# Fitting a minibinder to a STAS/SEC14 domain

How can a small protein hold on to a surface that mixes oily side chains with charged ones? Burying nonpolar surface is favorable, but only if the shapes match and polar groups are not stranded away from water. That is the problem at this largely helical site on a STAS/SEC14 domain-containing protein from Hymenobacter.

Target sequence: MTTATPRLYFKNALGCLYGHPDGYALIRFNAGTPKPAELQALFTQVRRLLELNRWHRFLTDQRLLAPCTPAEVAWIVTHWRDTAAEHPDGLYGAVVMSHNVFTRLVMGQIVQEANVGSMHFRRFETEAEATAWIEHVG

Starting binder, 65 residues with two helices: SAERLAAIFQPRFDRIRRLVEKQEEIEAEDDDDDDEEDREELMEELEQEFRLLFRDIMAAAASAQ

All structures and binding effects here come from computer prediction, so they are plausible estimates and not measurements. Each trial edits the incumbent, the best binder so far, and is compared with it.

## Trial 1: I57V

Q: What does I57V, removing one carbon in helix 2, do?

A: Predicted affinity decreases sharply. The binder's Ile57 only grazes the target's Pro70, yet the valine variant cannot be placed reliably. So light a contact does not explain so large a loss. The starting design remains the incumbent.

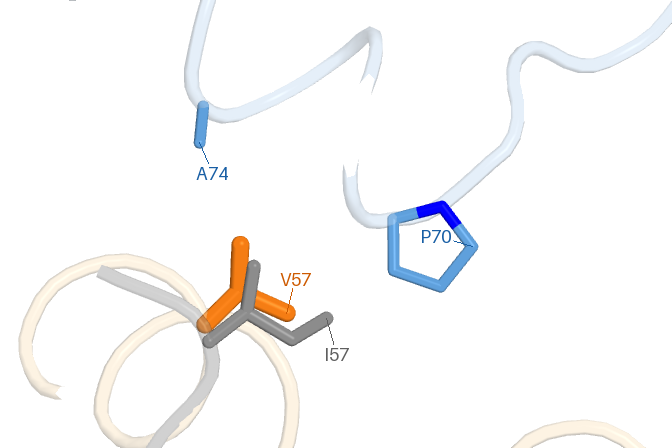
I57V near the target's Pro70 and Ala74, with the old side chain gray, the new one orange and target residues blue. Each close-up shows one of several predicted models, with close polar atoms joined by dashes; only those that persist from model to model count as bonds in the text.

## Trial 2: R17H

Q: How does R17H, in helix 1, compare?

A: Predicted affinity is much lower, and the edit is dropped. The binder's Arg17 lies against the target's Pro67 and Phe102; with histidine, no dependable binding arrangement emerges. Arginine offers a long hydrocarbon stem and a flat tip, whose reach a short ring may be unable to match.

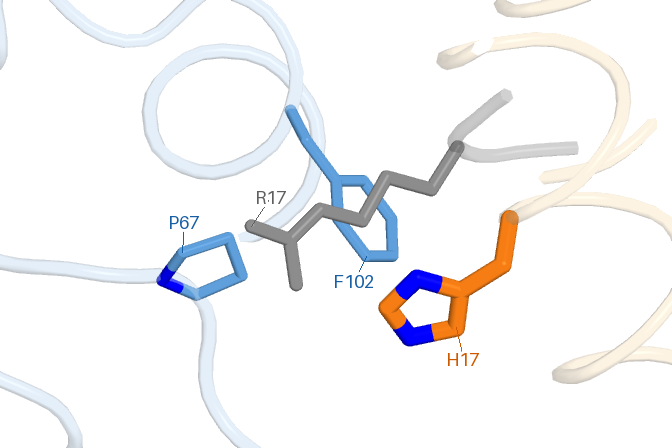
R17H beside the target's Pro67 and Phe102.

## Trial 3: V20A

Q: What follows from V20A, further along helix 1?

A: A large decrease in predicted affinity rules it out. The binder's Val20 meets the target's Val101, a simple nonpolar pairing. Alanine has two fewer methyl groups and probably covers that spot poorly, though the modelled complex is too uncertain to show this.

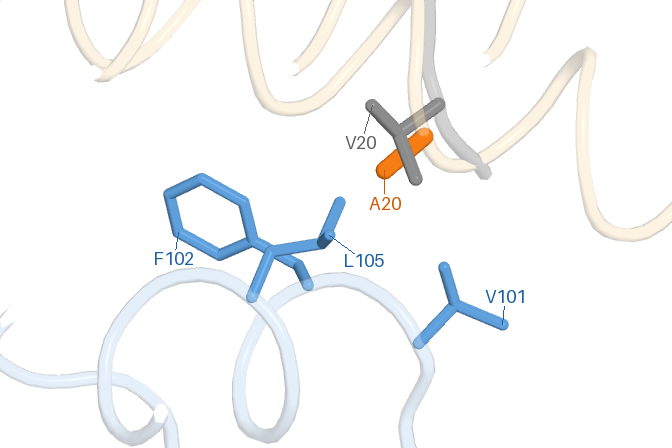
V20A with the target's Val101, Phe102 and Leu105.

## Trial 4: Q10V, R17Y, V20I

Q: How do Q10V, R17Y and V20I fare together in helix 1?

A: Predicted affinity decreases steeply, so the incumbent stays. The original residues touch the target's Pro70, Pro67 and Phe102, and Val101, respectively. Although the replacements are more hydrophobic, the variant has no trustworthy placement, and no single edit can be blamed.

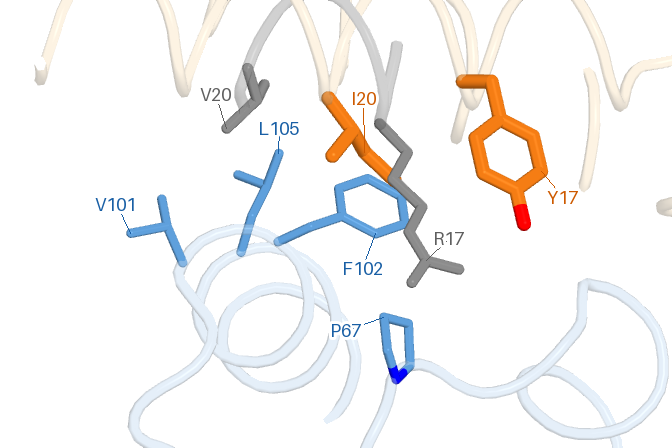
V20I and R17Y, overlaid on the earlier pose, near the target's Pro67, Val101 and Phe102.

## Trial 5: F54N

Q: What happens with F54N, a small amide for a ring in helix 2?

A: Predicted affinity is far lower, and phenylalanine is retained. The binder's Phe54 spans the target's Val73, Val77, Gln109, Ile110 and Glu113. Asparagine leaves the docking unresolved, plausibly because it cannot fill this broad, partly oily space.

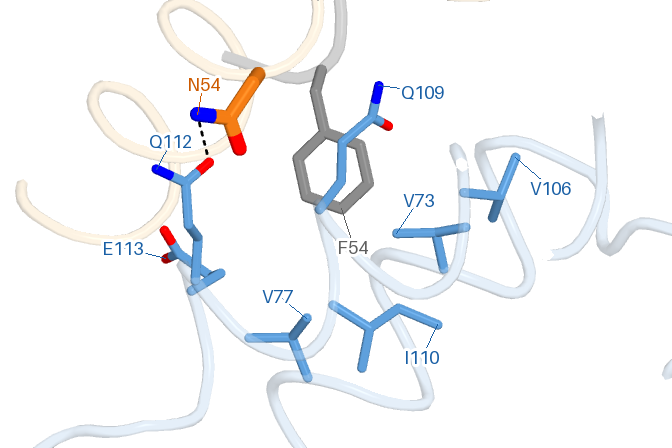
F54N among the target's Val73, Val77, Gln109, Ile110 and Glu113.

## Trial 6: L5F

Q: What is the effect of L5F, near the start of helix 1?

A: Predicted affinity decreases greatly, and the incumbent is unchanged. The binder's Leu5 has no consistent contact with the target, yet the phenylalanine variant finds no reliable position. The contacts offer no explanation.

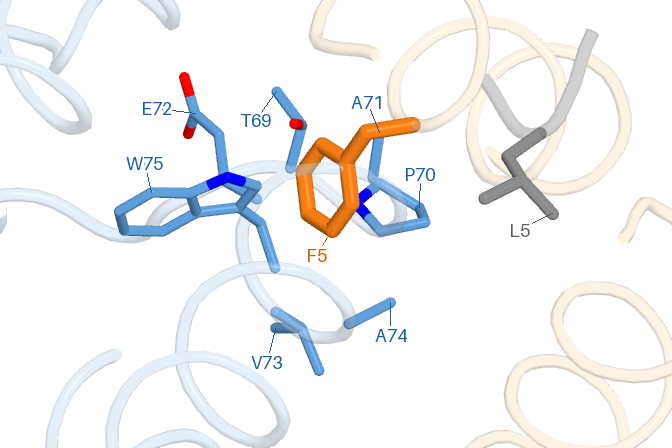
L5F, overlaid on the earlier pose, near the target's Thr69 through Trp75.

## Trial 7: A2F, L5F, Q23V

Q: What if L5F comes with A2F and Q23V, all in helix 1?

A: Predicted affinity increases, and this variant becomes the incumbent. Where the binder's Ala2 merely brushed the target's Ala71, Phe2 rests against both Ala71 and Ala74. Phe5 and Val23 make no lasting target contact, and the binder's Phe13 loses touch with the target's Thr69.

A ring covering two small, nonpolar alanines is a plausible source of the gain, but A2F is not tested alone. Compare trial 6: an edit's fate can depend on its companions.

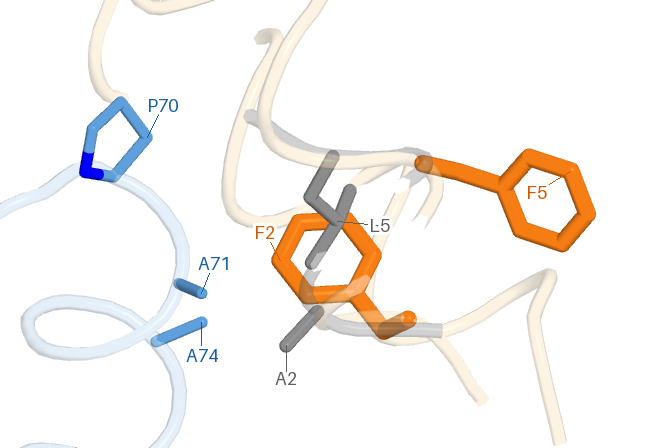
A2F and L5F beside the target's Pro70, Ala71 and Ala74.

## Trial 8: M58F

Q: How does M58F, exchanging a flexible chain for a ring in helix 2, turn out?

A: Predicted affinity is much lower, so methionine stays. The binder's Met58 touches the target's Ala74 and Val77, whereas Phe58 meets Val73, Val77 and Glu113.

Elsewhere, the binder's Phe54 trades the target's Val77 for Val106, and its Glu47 and Arg51 release Leu105 and Gln109. New contacts from Phe2 to the target's Trp75 and from Phe13 to Thr69 do not compensate. The rigid ring seems to disturb how helix 2 sits.

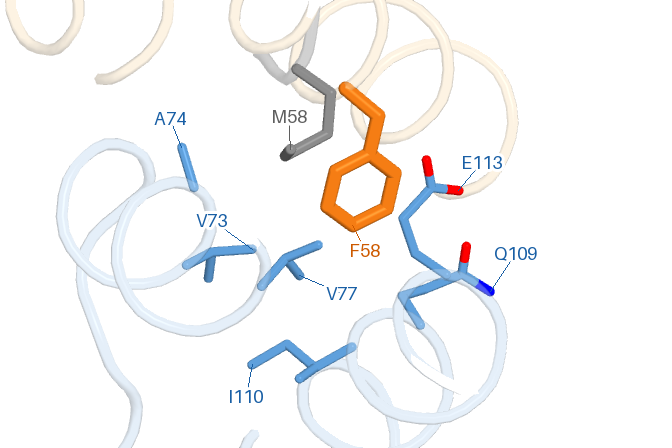
M58F with the target's Val73, Ala74, Val77 and Glu113.

## Trial 9: F13Y, R17I, A61K

Q: What comes of F13Y and R17I in helix 1, plus A61K in helix 2?

A: Predicted affinity decreases heavily, and the set is discarded. The binder's Phe13 had nestled among the target's Cys68, Pro70, Val73, Phe102 and Val106; Tyr13 only skims Phe102. Ile17 loses arginine's contacts, and Lys61 loses alanine's faint touch on the target's Ala74.

The binder shifts, and its Glu27 forms a salt bridge with the target's Arg104. Tyrosine's hydroxyl may suit the nonpolar pocket poorly, but the other edits could also be responsible.

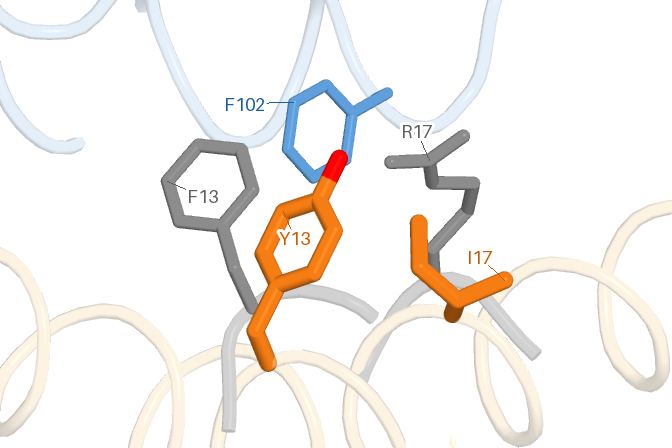
F13Y and R17I near the target's Phe102, with the old binder overlaid on the new pose.

## Trial 10: R17Y, F50E, R51N

Q: Where do R17Y in helix 1 and F50E and R51N in helix 2 lead?

A: They lead to far lower predicted affinity, and none is kept. The binder's Phe50 had covered the target's Phe102, Leu105, Val106 and Gln109. In a different docking arrangement, Glu50 touches Leu105 and forms a salt bridge with Arg104. Asn51 loses the target's Gln109, while Tyr17 just reaches Val101. The charge pair apparently cannot repay the combined loss of packing.

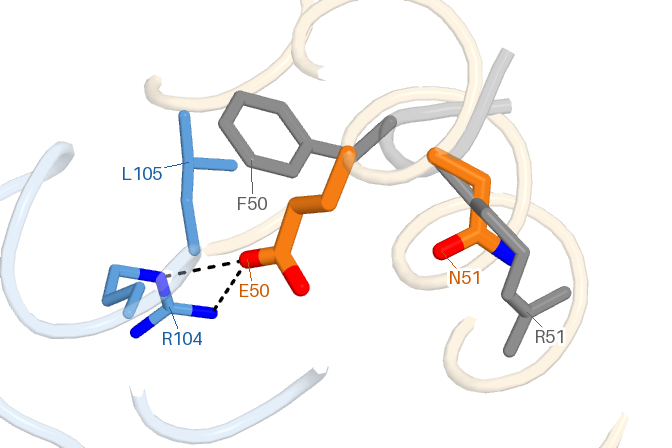
F50E and R51N by the target's Arg104 and Leu105, with the old binder overlaid on the new pose.

## Trial 11: R17K, M58Y, A61G

Q: What results from R17K in helix 1 with M58Y and A61G in helix 2?

A: Predicted affinity decreases markedly, leaving the incumbent in place. The original residues touch the target's Pro67, Phe102, Ala74 and Val77, but the variant cannot be docked with confidence. Lysine lacks arginine's flat tip, tyrosine puts another ring at position 58, and glycine tends to loosen helices. Any of these might contribute.

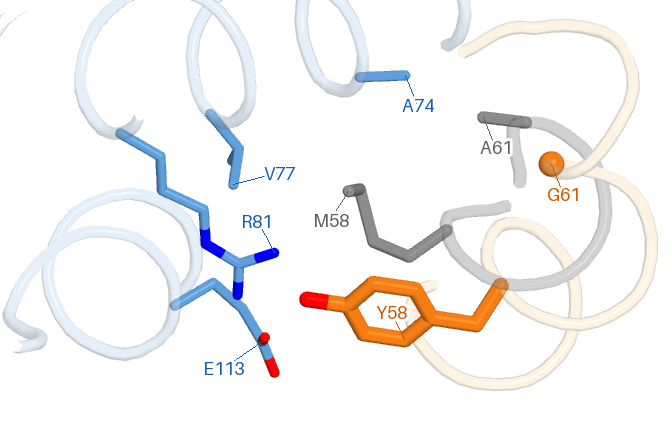
M58Y and A61G, overlaid on the earlier pose, near the target's Ala74, Val77, Arg81 and Glu113.

## Trial 12: F13I

Q: What does F13I, a branched chain for a ring in helix 1, do?

A: Predicted affinity is far lower, and the edit is rejected. The binder's Phe13 bridges the target's Cys68, Pro70 and Val73 on one side and Phe102 and Val106 on the other. Isoleucine yields no credible complex. It is also oily, so size and shape are the likely issues.

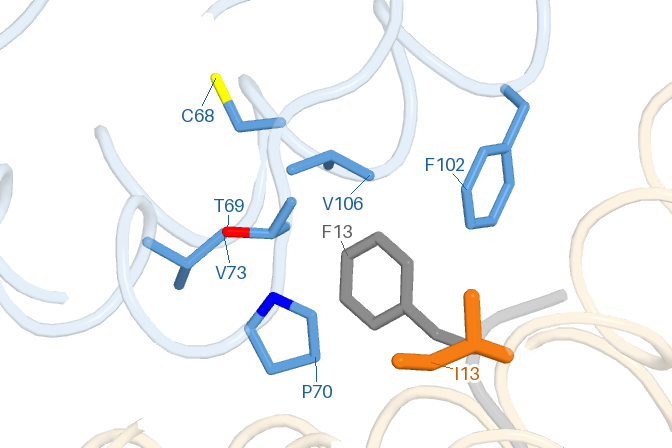
F13I, overlaid on the earlier pose, among the target's Cys68, Pro70, Val73, Phe102 and Val106.

## Trial 13: F13W

Q: What does F13W, a double ring at the same position, do?

A: Predicted affinity is higher, and this variant is the new incumbent. The binder's Trp13 keeps all of phenylalanine's partners, adds the target's Thr69, and forms a hydrogen bond to the backbone of Cys68.

Tryptophan combines a broad nonpolar face with a ring NH, and both probably help. Tyrosine can also donate a hydrogen bond, but from its tip, so the donor's placement may matter.

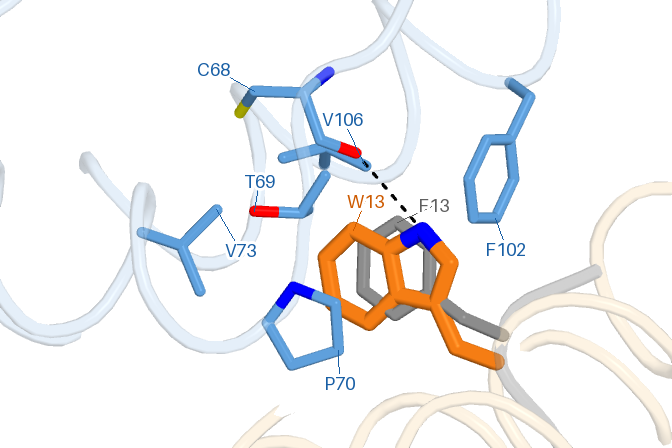
F13W among the target's Cys68, Thr69, Pro70, Val73, Phe102 and Val106.

## Trial 14: F50V

Q: How does F50V, smaller but still nonpolar, fare in helix 2?

A: Predicted affinity decreases by a wide margin, so the ring stays. The binder's Val50 retains the target's Gln109 but gives up Phe102, Leu105 and Val106. Its Ile16 and Val20 now meet Phe102, and Phe54 swaps Val77 for Val106, as though filling the vacancy. Like trial 10, this suggests the patch needs a large hydrophobic cover.

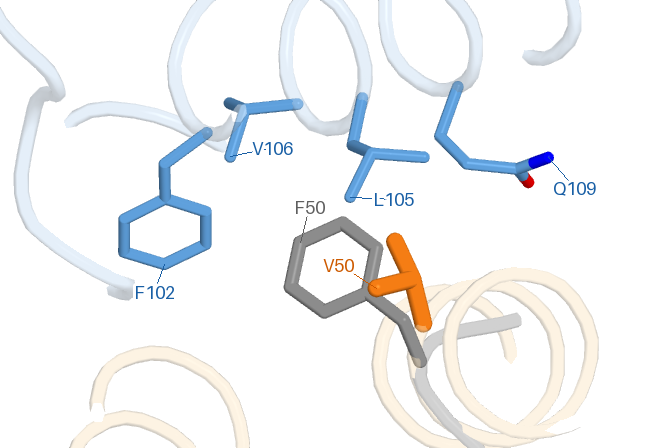
F50V with the target's Phe102, Leu105, Val106 and Gln109.

## Trial 15: F9V, E21S, A61D

Q: What happens with F9V and E21S in helix 1 and A61D in helix 2?

A: Predicted affinity is much lower, and nothing carries forward. The binder's Phe9 leans on the target's Pro70, Glu21 lightly touches Asn100 through Phe102, and Ala61 skims Ala74. The variant's placement is unreliable. Losing a favorable ring against proline is one possible cause, and placing charge near alanine is another.

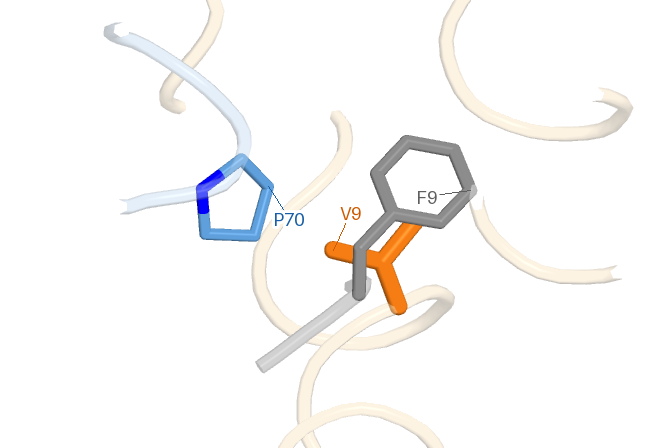
F9V beside the target's Pro70.

## Trial 16: D30G

Q: What is the effect of D30G, in the loop between the helices?

A: Predicted affinity is essentially unchanged, and the incumbent keeps its place. Neither the binder's Asp30 nor Gly30 engages the target, and loops often accommodate glycine, which probably explains the tolerance.

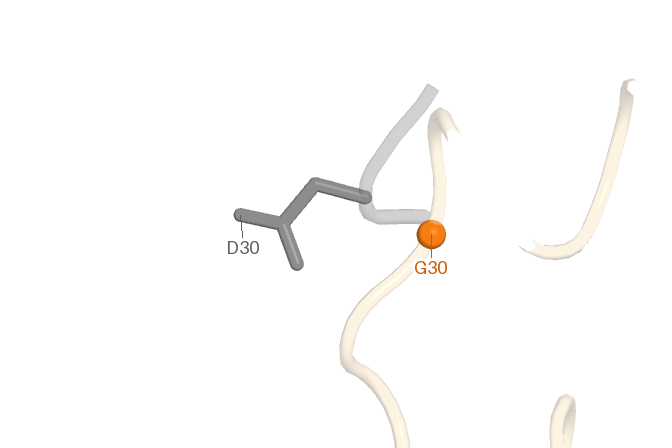
D30G, with no target residue near enough to be drawn.

## Trial 17: V20I, E47D, F54I

Q: How does V20I in helix 1 combine with E47D and F54I in helix 2?

A: Predicted affinity decreases drastically, and the variant is set aside without a dependable structure. In the incumbent, Val20 meets the target's Val101, Glu47 meets Leu105, and Phe54 fills the space around Val73, Val77 and Ile110. Losing that ring is a reasonable suspect given trial 5, although V20I also appears in trial 4.

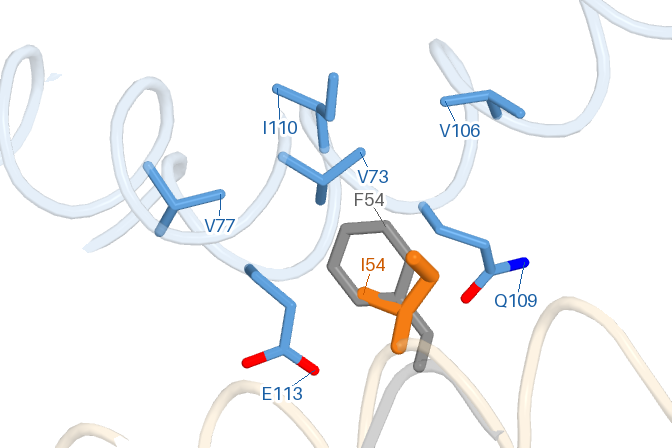
F54I among the target's Val73, Val77, Gln109, Ile110 and Glu113.

## Trial 18: F9L, Q10S, E47F

Q: What follows from F9L and Q10S in helix 1 with E47F in helix 2?

A: Predicted affinity is far lower, so the incumbent stands. The binder's Leu9 and Ser10 both lose the target's Pro70, while Phe47 touches Leu105 as glutamate did.

The binder moves, again pairing its Glu27 with the target's Arg104. Its Phe2 and Phe5, both by now against the target's Ala71, come away, and Trp13 loses its hydrogen bond. The start of helix 1 seems to lose its footing, though no edit is isolated.

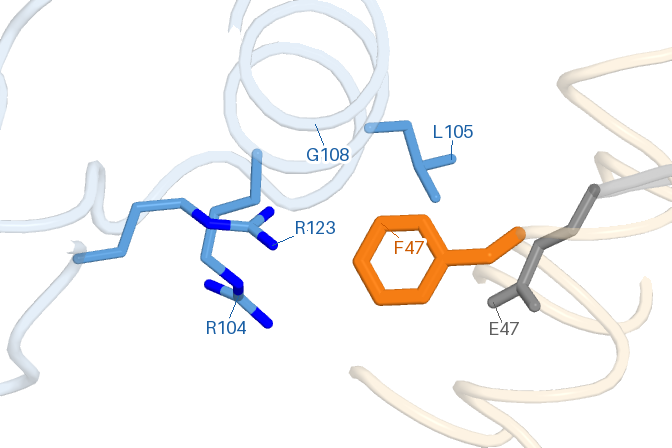
E47F near the target's Arg104, Leu105, Gly108 and Arg123.

## Trial 19: M58F

Q: How does M58F behave with Trp13 present?

A: Predicted affinity again decreases sharply, and methionine is kept. The binder's Met58 touches the target's Ala74, Val77 and Glu113; Phe58 gives up Ala74 and adds Val73 and Gln109. Its Glu47 and Arg51 again lose their partners, and Gln10 leaves the target's Pro70. The repetition supports the inference that a ring here disrupts neighboring contacts.

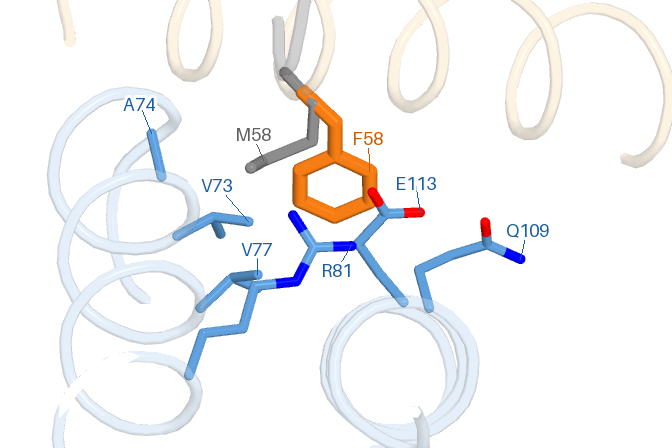
M58F with the target's Val73, Ala74, Val77, Gln109 and Glu113.

## What this target wants

The best design is the variant from trial 13, carrying A2F, L5F, F13W and Q23V. Its predicted affinity is far higher than the starting binder's, and its interface is modelled with confidence.

Final sequence: SFERFAAIFQPRWDRIRRLVEKVEEIEAEDDDDDDEEDREELMEELEQEFRLLFRDIMAAAASAQ

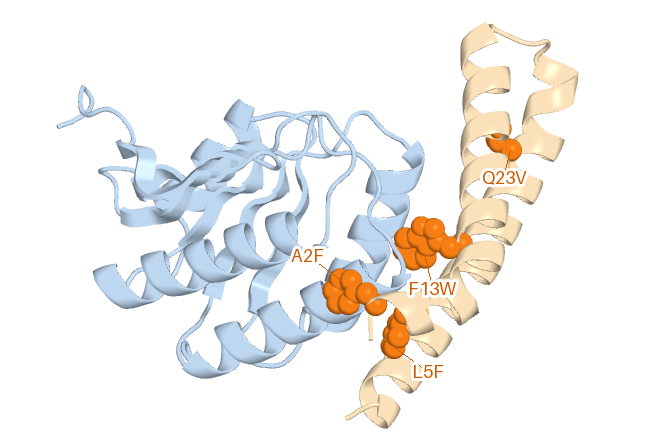
The final complex, with the target pale blue, the binder pale orange and side chains that differ from the start as orange spheres.

The predictions favor three aromatic anchors on the binder. Trp13 lies between the target's Pro70 and Phe102 and bonds to the Cys68 backbone. Phe50 covers the target's Phe102, Leu105 and Val106, while Phe54 covers Val73, Val77 and Ile110.

Around these, they favor flexible Met58, long Arg17 against the target's Phe102, Val20 against Val101, and Ile57 against Pro70. The binder's Phe9 and Gln10 also meet Pro70, though neither is tested alone. Phe2 and Phe5 extend coverage to the target's Pro36, Ala71, Ala74 and Trp75, but are supported only together with Val23. Loop position 30 tolerates glycine.

The predictions argue against shrinking the anchors, putting a ring at position 58, or trading nonpolar coverage for a salt bridge to the target's Arg104. They favor hydrophobic side chains whose shape matches each spot, and even one carbon can matter.